A nanobody against a Bacteroidota ABC transporter ATPase

An arginine, set in a loop between an aspartate and a methionine, marked the binding site on the target, an ABC transporter ATPase from an unclassified Bacteroidota organism, or possibly one domain of it. The binder was a 115-residue nanobody. Every structure and every effect on binding described here came from computation, and none from experiment.

Target sequence: MYAPFETMPANSKVWIYQSNRPFAEQELSAIENKLQNFVAGWTAHQADLKASFSIIDNYFIAIAVDESVNDASGCSVDKKVHFIKQLGNDLNIDFFDRMKVVVITDSGLLPVHVHKLNAEIENGKIHSNSLFYNTLVSNLNEFKAGWKVELQNSWPVQFINSELKSS

Starting nanobody: QVQLVESGGGLVQAGGSLRLSCAASGFTLNDYLVYWYRQAPGKEREWVAAISGGSSTTEYADSVKGRFTISRDNAKNTVYLQMNSLKPEDTAVYYCYVLGQRTYWGQGTQVTVSA

Co-folded model of the target and the binder:
Amino acid sequence: MYAPFETMPANSKVWIYQSNRPFAEQELSAIENKLQNFVAGWTAHQADLKASFSIIDNYFIAIAVDESVNDASGCSVDKKVHFIKQLGNDLNIDFFDRMKVVVITDSGLLPVHVHKLNAEIENGKIHSNSLFYNTLVSNLNEFKAGWKVELQNSWPVQFINSELKSS
Amino acid sequence: QVQLVESGGGLVQAGGSLRLSCAASGFTLNDYLVYWYRQAPGKEREWVAAISGGSSTTEYADSVKGRFTISRDNAKNTVYLQMNSLKPEDTAVYYCYVLGQRTYWGQGTQVTVSA
């Protein structure tokens, strides 16, 4: 059962999928239609999930579930993962490369492999206080409170040498 | 209940092989990044291998490249570390680490490589 994304409660669960390339303008309608069809038919325990989606910055897909209506099951989560894999196959996109973070720079969005963060800080392309898109937020409250956060204040900090962190 | 259980550790002579397993229950691994870490006595934990979610993209620390292979079996919700050409400096407790919306560590499995 689809609901508009802006109407979803703050405690809704969210999953964010990061593309490995920007979506082309001509792809957006197809992506939206496929997401609409998936969310409208998405069930757990033979009942509808109250769910939504958002396409963000032509780079990310958010999927949300209001679990006050019906809980997502392991099976329903697997169906979502399968749908995102199939969408990626249709578009030649890898939505599951979690080893890369998308850093916001003056030159635009820069995907950086987590094991290359120190090198990119040392050469000045990014900084430990550069903003990135935290795709690991788990509910809409976290997402709306600010999922664009400093590298050093989020999970990427574990890959950054202590001498490179800002004070 | 969420659980990560490592297995397959043991004593092996230098040049030998071991295969470690990390089995997850209570959540699905296929959406998340999984690392193998190790910790030798008196040293900090260090990562040795990583595998991304559904793409099977892999990465290795320089000290284990060409000797270790990480793999994933999503049907069994399990990640493996094949360790070949083992050296005494590979002696450590090996941990499975899942980086998702929540982070999870396993209990660890001991690997001991005798000279």

Residues are numbered sequentially along each chain, without an antibody numbering scheme. In the starting model, the binder's CDR1 reached the target's D78, V81, R98, M99 and H115, while CDR2 lay beside the target's F96, M99 and H115. CDR3 met the target's L136, W155, Q158 and F159. All substitutions were in the binder, and each trial was made on and compared with the parent sequence, the best design up to that point.

Trial 1 made S52Y + E59Y in CDR2. The serine had only grazed the target loop from F96 to M99, and the glutamate had packed against the target's M99 and H115. Once both tyrosines were introduced, the nanobody became a much weaker predicted binder, and the pair was dropped. No reliable bound arrangement emerged. The rings may have been too bulky, though neither could be blamed individually.

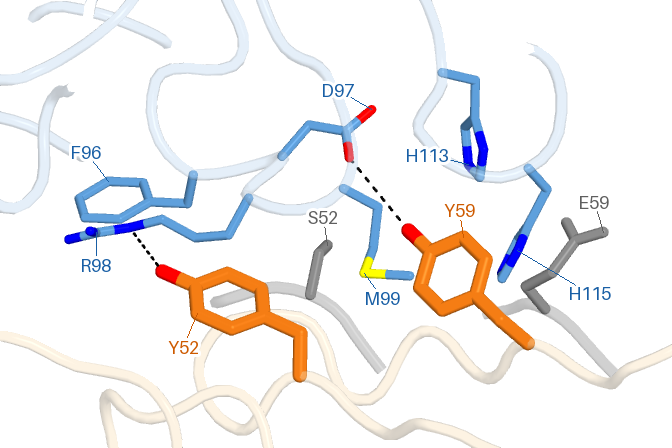
S52Y + E59Y near the target's F96 to M99, H113 and H115, with old side chains gray, new ones orange and target residues blue. In every panel, a dashed line is a polar contact in that particular model; only those that persist from model to model count as bonds in the text.

Trial 2 made T57S + T58I, also in CDR2. Both threonines had brushed the target's M99, and the first also lay near its D94. Against the parent sequence, this variant won on predicted affinity and was carried forward. The binder's S57 formed a hydrogen bond to the target's D97, while I58 stayed at the margin. The hydroxyl meeting a carboxylate was a plausible source of the gain, but the substitutions were never separated.

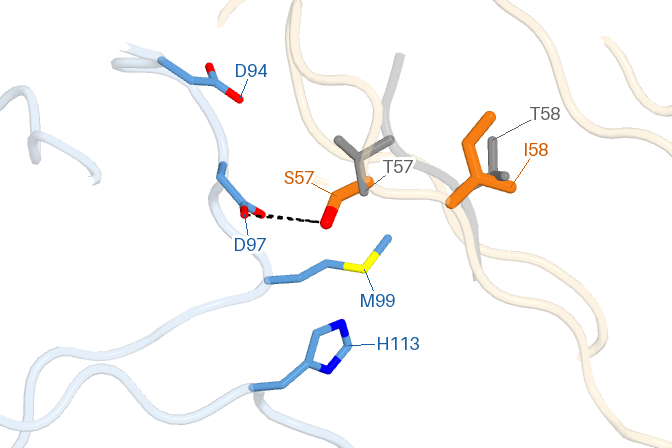
T57S + T58I with the target's D94, D97, M99 and H113.

Trial 3 combined G53K + L99V. The CDR2 glycine had made a backbone-to-backbone hydrogen bond with the target's F96, and the CDR3 leucine had rested on the target's W155 and F159. The pair sharply reduced predicted binding and was discarded. The model gave no dependable placement. Lysine may have crowded a close backbone approach, or valine may have been too short to reach the aromatic rings.

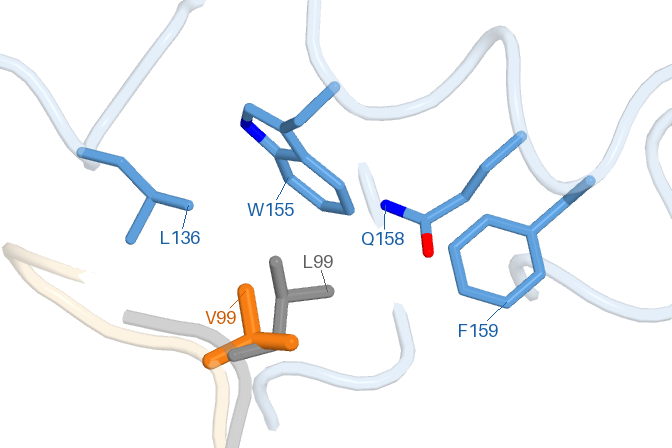
L99V, laid onto the earlier design's pose, with the target's L136, W155, Q158 and F159.

Trial 4 made T103Q in CDR3, where the threonine had no consistent contact with the target. With this substitution, the binder was expected to bind more tightly, and the variant became the parent sequence. The glutamine lightly touched the target's W155 and Q158. The binder's Y97 gained packing on that same Q158 and its G54 gained a backbone hydrogen bond to the target's F96, while its D31 lost contact with the target's Y17. The longer polar side chain may have helped settle CDR3, although its own faint contacts explained little.

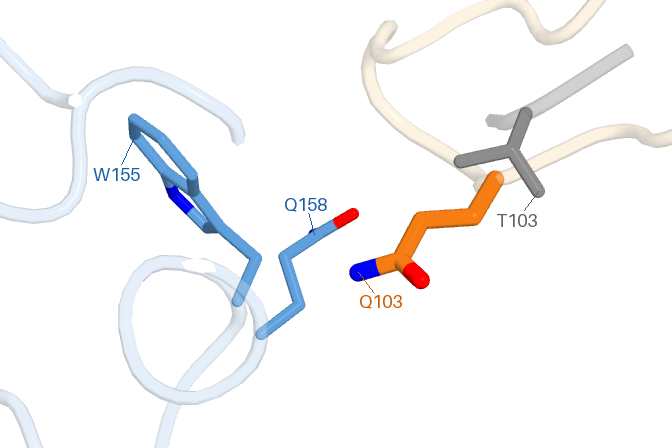
T103Q beside the target's W155 and Q158.

Trial 5 made E59R. In the parent sequence, this CDR2 glutamate packed against the target's M99 and H115 and hydrogen-bonded to its H113 and H115. The variant was predicted to be a far worse binder than the parent sequence and was set aside. It could not be placed with confidence. A carboxylate can accept hydrogen bonds from histidines, whereas arginine is a longer, positively charged donor and probably suited them poorly.

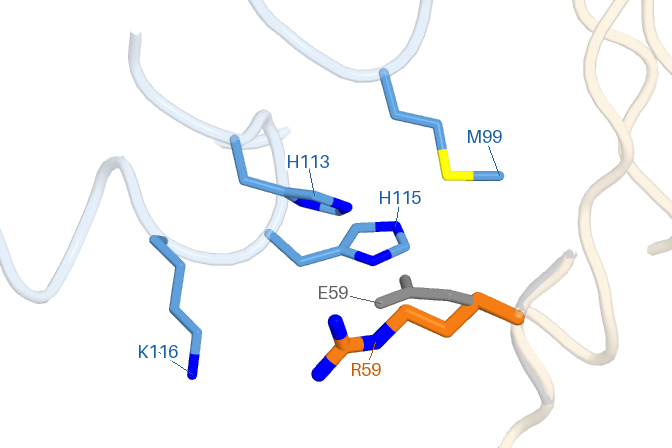
E59R, laid onto the earlier design's pose, with the target's M99, H113, H115 and K116.

Trial 6 paired S52I + G100I. The CDR2 serine had skimmed the target's F96, R98 and M99, and the CDR3 glycine had just reached the target's L136. Once the isoleucines were in place, modelled binding became much weaker, so neither was kept. No trustworthy complex was obtained. Small residues with few contacts can still sit in tight spaces, and either site may have lacked room for isoleucine.

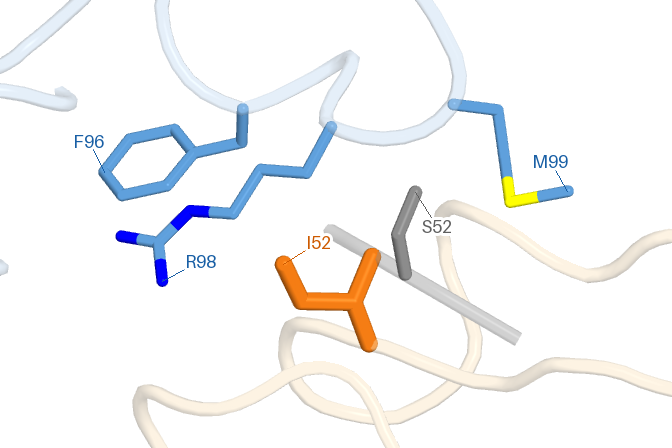
S52I with the target's F96, R98 and M99.

Trial 7 made L99F in CDR3, where the leucine lay against the target's L136, W155 and F159. Against the parent sequence, the variant lost heavily on predicted affinity, and leucine stayed. The phenylalanine still packed on the target's L136 and W155 but no longer on F159. Hydrogen bonds from the binder's G54, E59 and Y97 to the target's F96, H115 and Q158, respectively, also disappeared. Such scattered losses suggested that the larger, rigid ring disturbed the overall fit despite being hydrophobic.

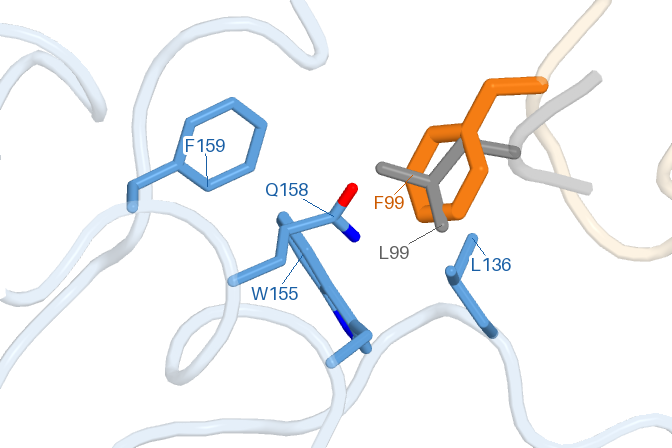
L99F among the target's L136, W155, Q158 and F159.

Trial 8 made S52T + G54Y in CDR2. The serine had only slight contact with the target's F96, R98 and M99, and the glycine had hydrogen-bonded through its backbone to that F96. Together the substitutions boosted predicted binding, and both were retained. The binder's T52 packed on the target's D97 and M99, while Y54 lay across the target's V81, K85 and F96. Threonine adds just a methyl group, and a tyrosine ring can cover both hydrophobic side chains and the hydrocarbon stem of a lysine. The added packing probably outweighed the hydrogen bonds lost, though the credit belonged to the pair.

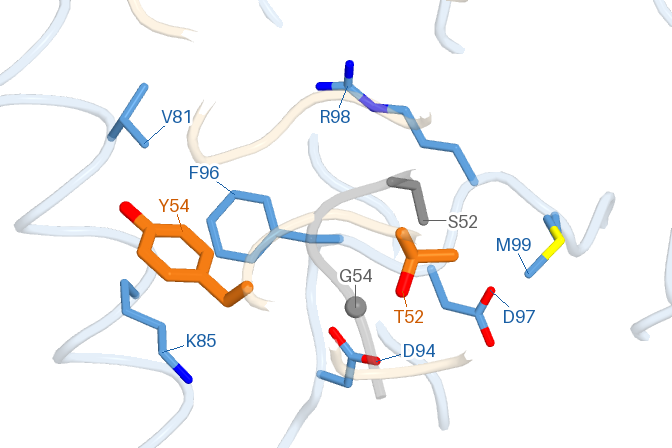
S52T + G54Y with the target's V81, K85 and F96 to M99.

Trial 9 made Y54R, replacing the CDR2 ring that covered the target's V81, K85 and F96. With arginine there, the binder was expected to bind far less tightly, and tyrosine was kept. The arginine reached the target's V81 and F96 but not K85, and the binder's T28 and D31 lost contacts nearby. A flexible, positive side chain next to a lysine was probably a poor substitute for a flat, neutral ring.

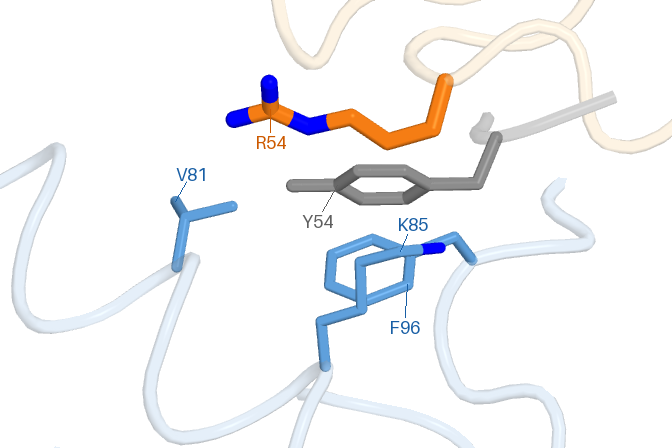
Y54R with the target's V81, K85 and F96.

Trial 10 combined E59S + L99R. The CDR2 glutamate had packed on the target's M99, H113 and H115, and the CDR3 leucine on the target's W155 and F159. In the prediction, this variant was a much poorer binder than the parent sequence, and it was dropped. Its position on the target was uncertain. Shortening the histidines' partner or putting a charge on the hydrophobic patch could each have been responsible.

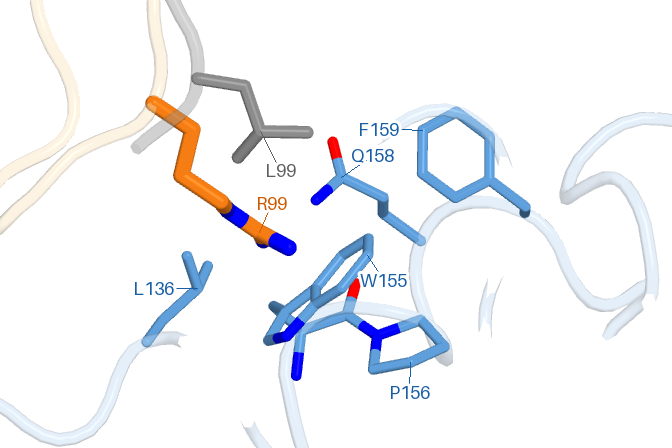
L99R, laid onto the earlier design's pose, with the target's L136, W155, Q158 and F159.

Trial 11 made Y35S + E59G. The CDR1 tyrosine had hydrogen-bonded to the target's H115 and packed on it and on F159, while the CDR2 glutamate had touched the target's M99, H113 and H115. Once both were shortened, the nanobody became a far weaker predicted binder, and the parent sequence stood. The serine only grazed the target's M99, and the glycine made no lasting contact. The binder shifted, bringing its framework Y37 onto the target's H115 and F159 but pulling its T52 off the target loop. Removing this much support around the histidine probably unseated it.

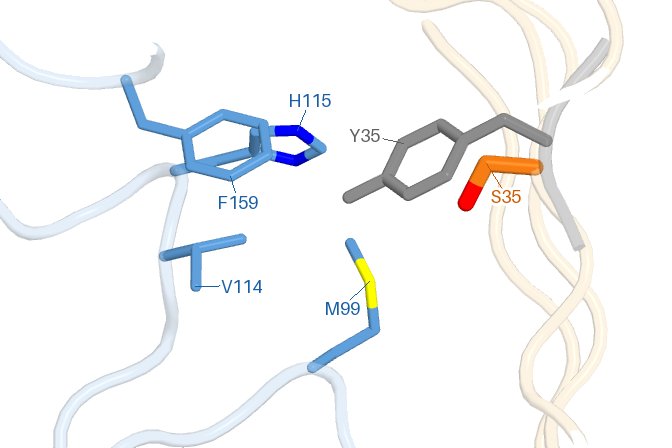
Y35S with the target's M99, V114, H115 and F159.

Trial 12 made Y35V alone, changing the same CDR1 tyrosine that had met the target's H115 and F159. Against the parent sequence, the variant lost on computed affinity and was not kept. Valine only brushed the target's M99 and H115. The binder's Y37 again took over the tyrosine's contacts, while the salt bridge from the binder's D31 to the target's R98 broke. Valine lacks both the reach and the hydroxyl of tyrosine, and the neighbor apparently compensated only in part.

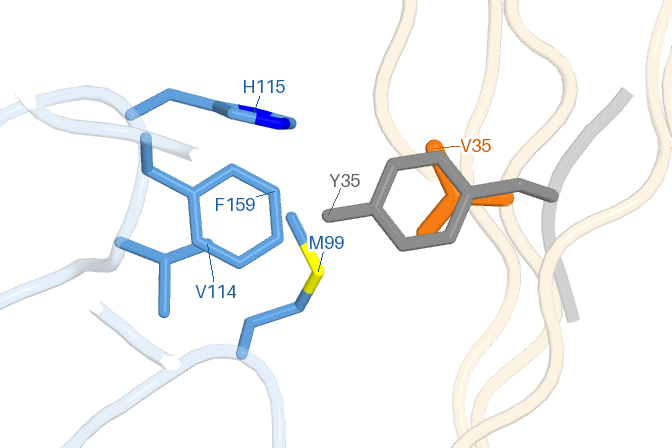
Y35V with the target's M99, V114, H115 and F159.

Trial 13 paired L33I + Y54R. The CDR1 leucine had packed on the target's R98 and M99, and the CDR2 tyrosine on the target's V81, K85 and F96. The combination greatly reduced modelled binding and was discarded. No convincing bound arrangement was found. Since Y54R alone had already been costly, the trial said little about isoleucine.

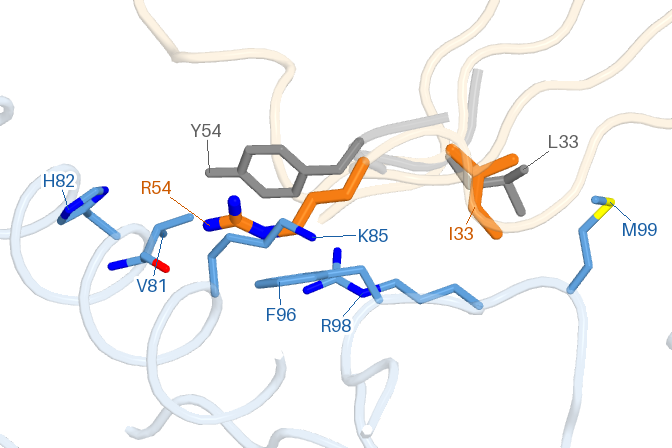
L33I + Y54R, laid onto the earlier design's pose, with the target's V81, K85, F96, R98 and M99.

Trial 14 made G53M + Y97E. The CDR2 glycine had lain lightly against the target's F96, and the CDR3 tyrosine had hydrogen-bonded to the target's Q158. With these substitutions, the binder was expected to bind much less tightly, and neither was adopted. Methionine packed on the target's F96 and R98, and glutamate preserved the bond to Q158, but the binder's T28 and D31 lost contacts with the target's D78, V81 and F96. The methionine may have displaced CDR1, although the loss of the tyrosine ring could also have mattered.

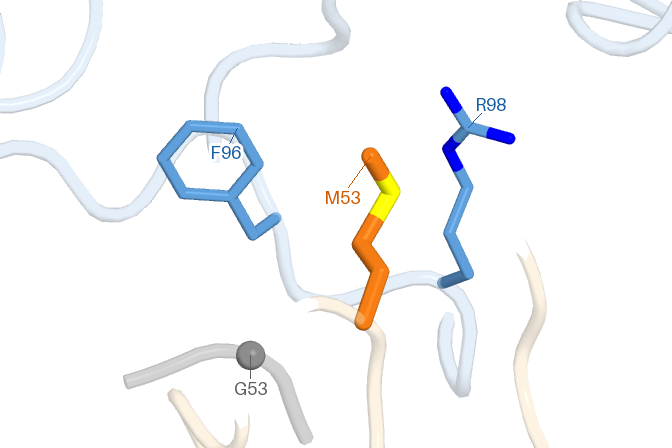
G53M with the target's F96 and R98.

Trial 15 made L33E in CDR1, where the leucine rested on the target's R98 and M99. The variant was modelled as a far worse binder than the parent sequence, so leucine remained. The glutamate formed a salt bridge with the target's R98 and hydrogen bonds to the backbone of R98 and M99. However, it also sat close to the target's negatively charged D97 and gave up the packing on M99, and other CDR1 contacts were lost. Repulsion and the cost of taking a carboxylate out of water probably exceeded the value of the new bonds.

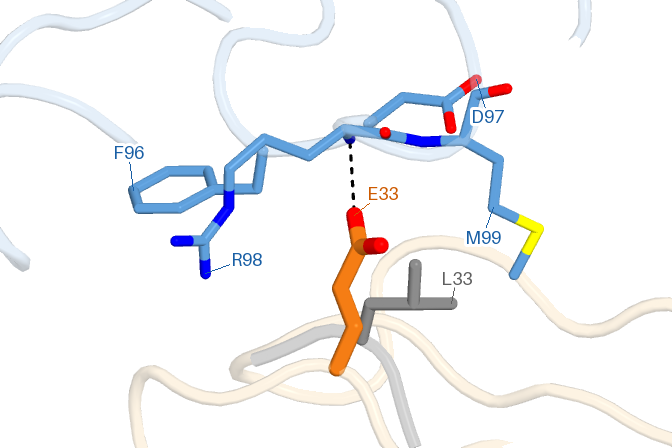
L33E beside the target's F96, D97, R98 and M99.

Trial 16 made G100P in CDR3, where the glycine lay just within reach of the target's R98 and L136. Once proline was introduced, predicted binding became much weaker, and glycine was retained. The proline's backbone hydrogen-bonded to the target's R98, but the binder's L99 left the target's F159, and its Q101 lost both packing on the target's L136 and a hydrogen bond to the V137 backbone. Proline restricts the backbone and probably bent the loop away from its neighbors' partners.

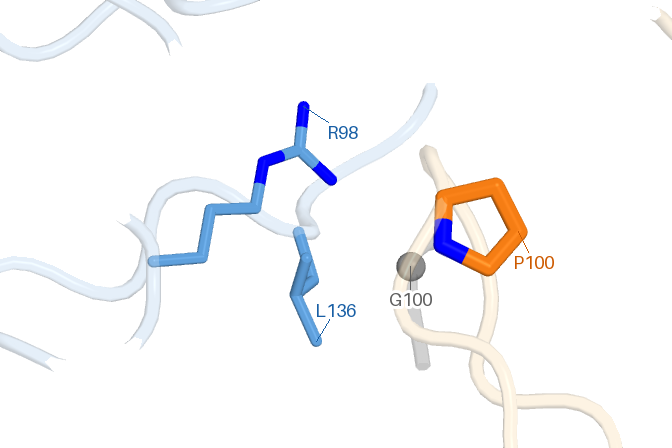
G100P with the target's R98 and L136.

Trial 17 combined Y32D + Y35I in CDR1. The first tyrosine had only skimmed the target's R98, while the second had bonded to the target's H115 and packed on it and F159. Against the parent sequence, the variant lost by a wide margin on predicted affinity and was dropped. Aspartate formed a salt bridge with the target's R98. Isoleucine kept the contact with F159, but neither it nor the binder's E59 packed on the target's H115. Uncovering that histidine was a likely cost, consistent with Y35V, though the aspartate's share was unknown.

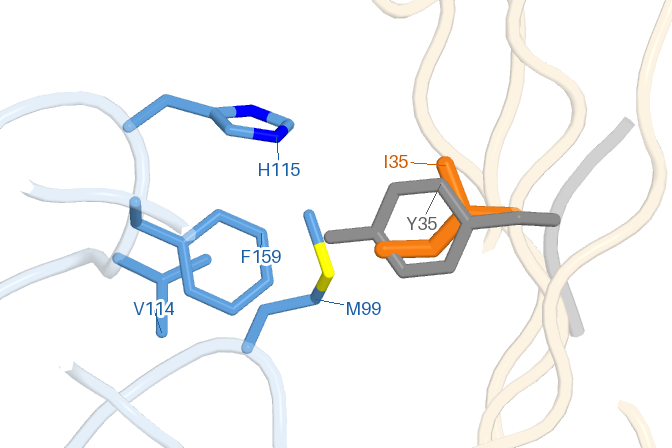
Y35I with the target's M99, V114, H115 and F159.

Trial 18 made D31Y in CDR1. The aspartate had packed on the target's V81 and F96 and formed a salt bridge with its R98. The substitution boosted predicted binding and was carried forward. Tyrosine packed on the target's D78 and V81 and hydrogen-bonded to D78, replacing the binder's T28 as that residue's partner. The binder's L99 gained packing on the target's L136 and a backbone bond to R98, while losing F159. A neutral ring with a donor hydroxyl apparently suited this acidic and hydrophobic surface well enough to make the salt bridge dispensable.

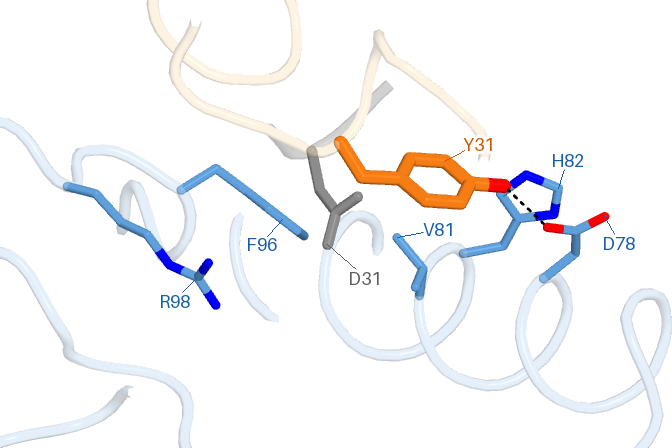
D31Y with the target's D78, V81, H82, F96 and R98.

The best design overall carried D31Y + S52T + G54Y + T57S + T58I + T103Q. It was predicted to bind far better than the starting nanobody, and its interface was modelled with confidence.

Final nanobody: QVQLVESGGGLVQAGGSLRLSCAASGFTLNYYLVYWYRQAPGKEREWVAAITGYSSSIEYADSVKGRFTISRDNAKNTVYLQMNSLKPEDTAVYYCYVLGQRQYWGQGTQVTVSA

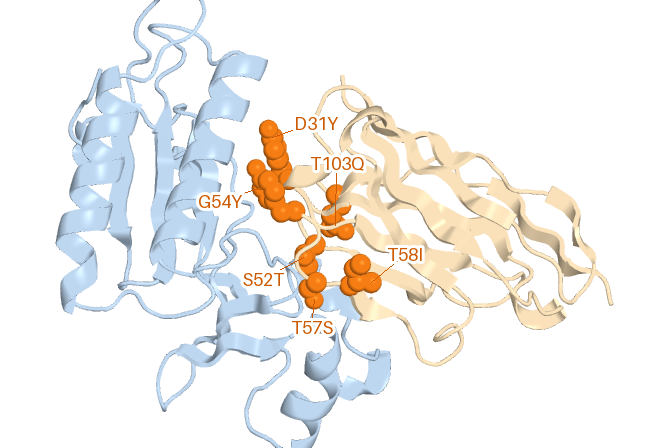
The whole final complex, with the target pale blue, the binder pale orange and the side chains that differ from the start shown as orange spheres.

The predictions favored tyrosines at binder positions 31 and 54, covering the target's D78, V81, K85 and F96. Along the target loop from D97 to M99, they favored compact, uncharged packing from the binder's L33 and T52. The target's H115 was best served by the binder's Y35 and E59, supported by framework W47, with the glutamate also bonding to the target's H113. Beside the target's L136 and W155, leucine was preferred at binder position 99, followed by a flexible G100 and by Q101, which bonded to the target backbone. The target's Q158 took hydrogen bonds from the binder's Y37, Y97 and Q103.

The predictions argued against arginine at binder positions 54 and 59, a short side chain at 35, phenylalanine at 99 and proline at 100. Larger residues at 53, and anything bigger than threonine at 52, were suspect but were tested only in pairs. Above all, the target's R98 did not reward added acids: both variants that gained a salt bridge to it were predicted to bind much worse, while the best design had given one up.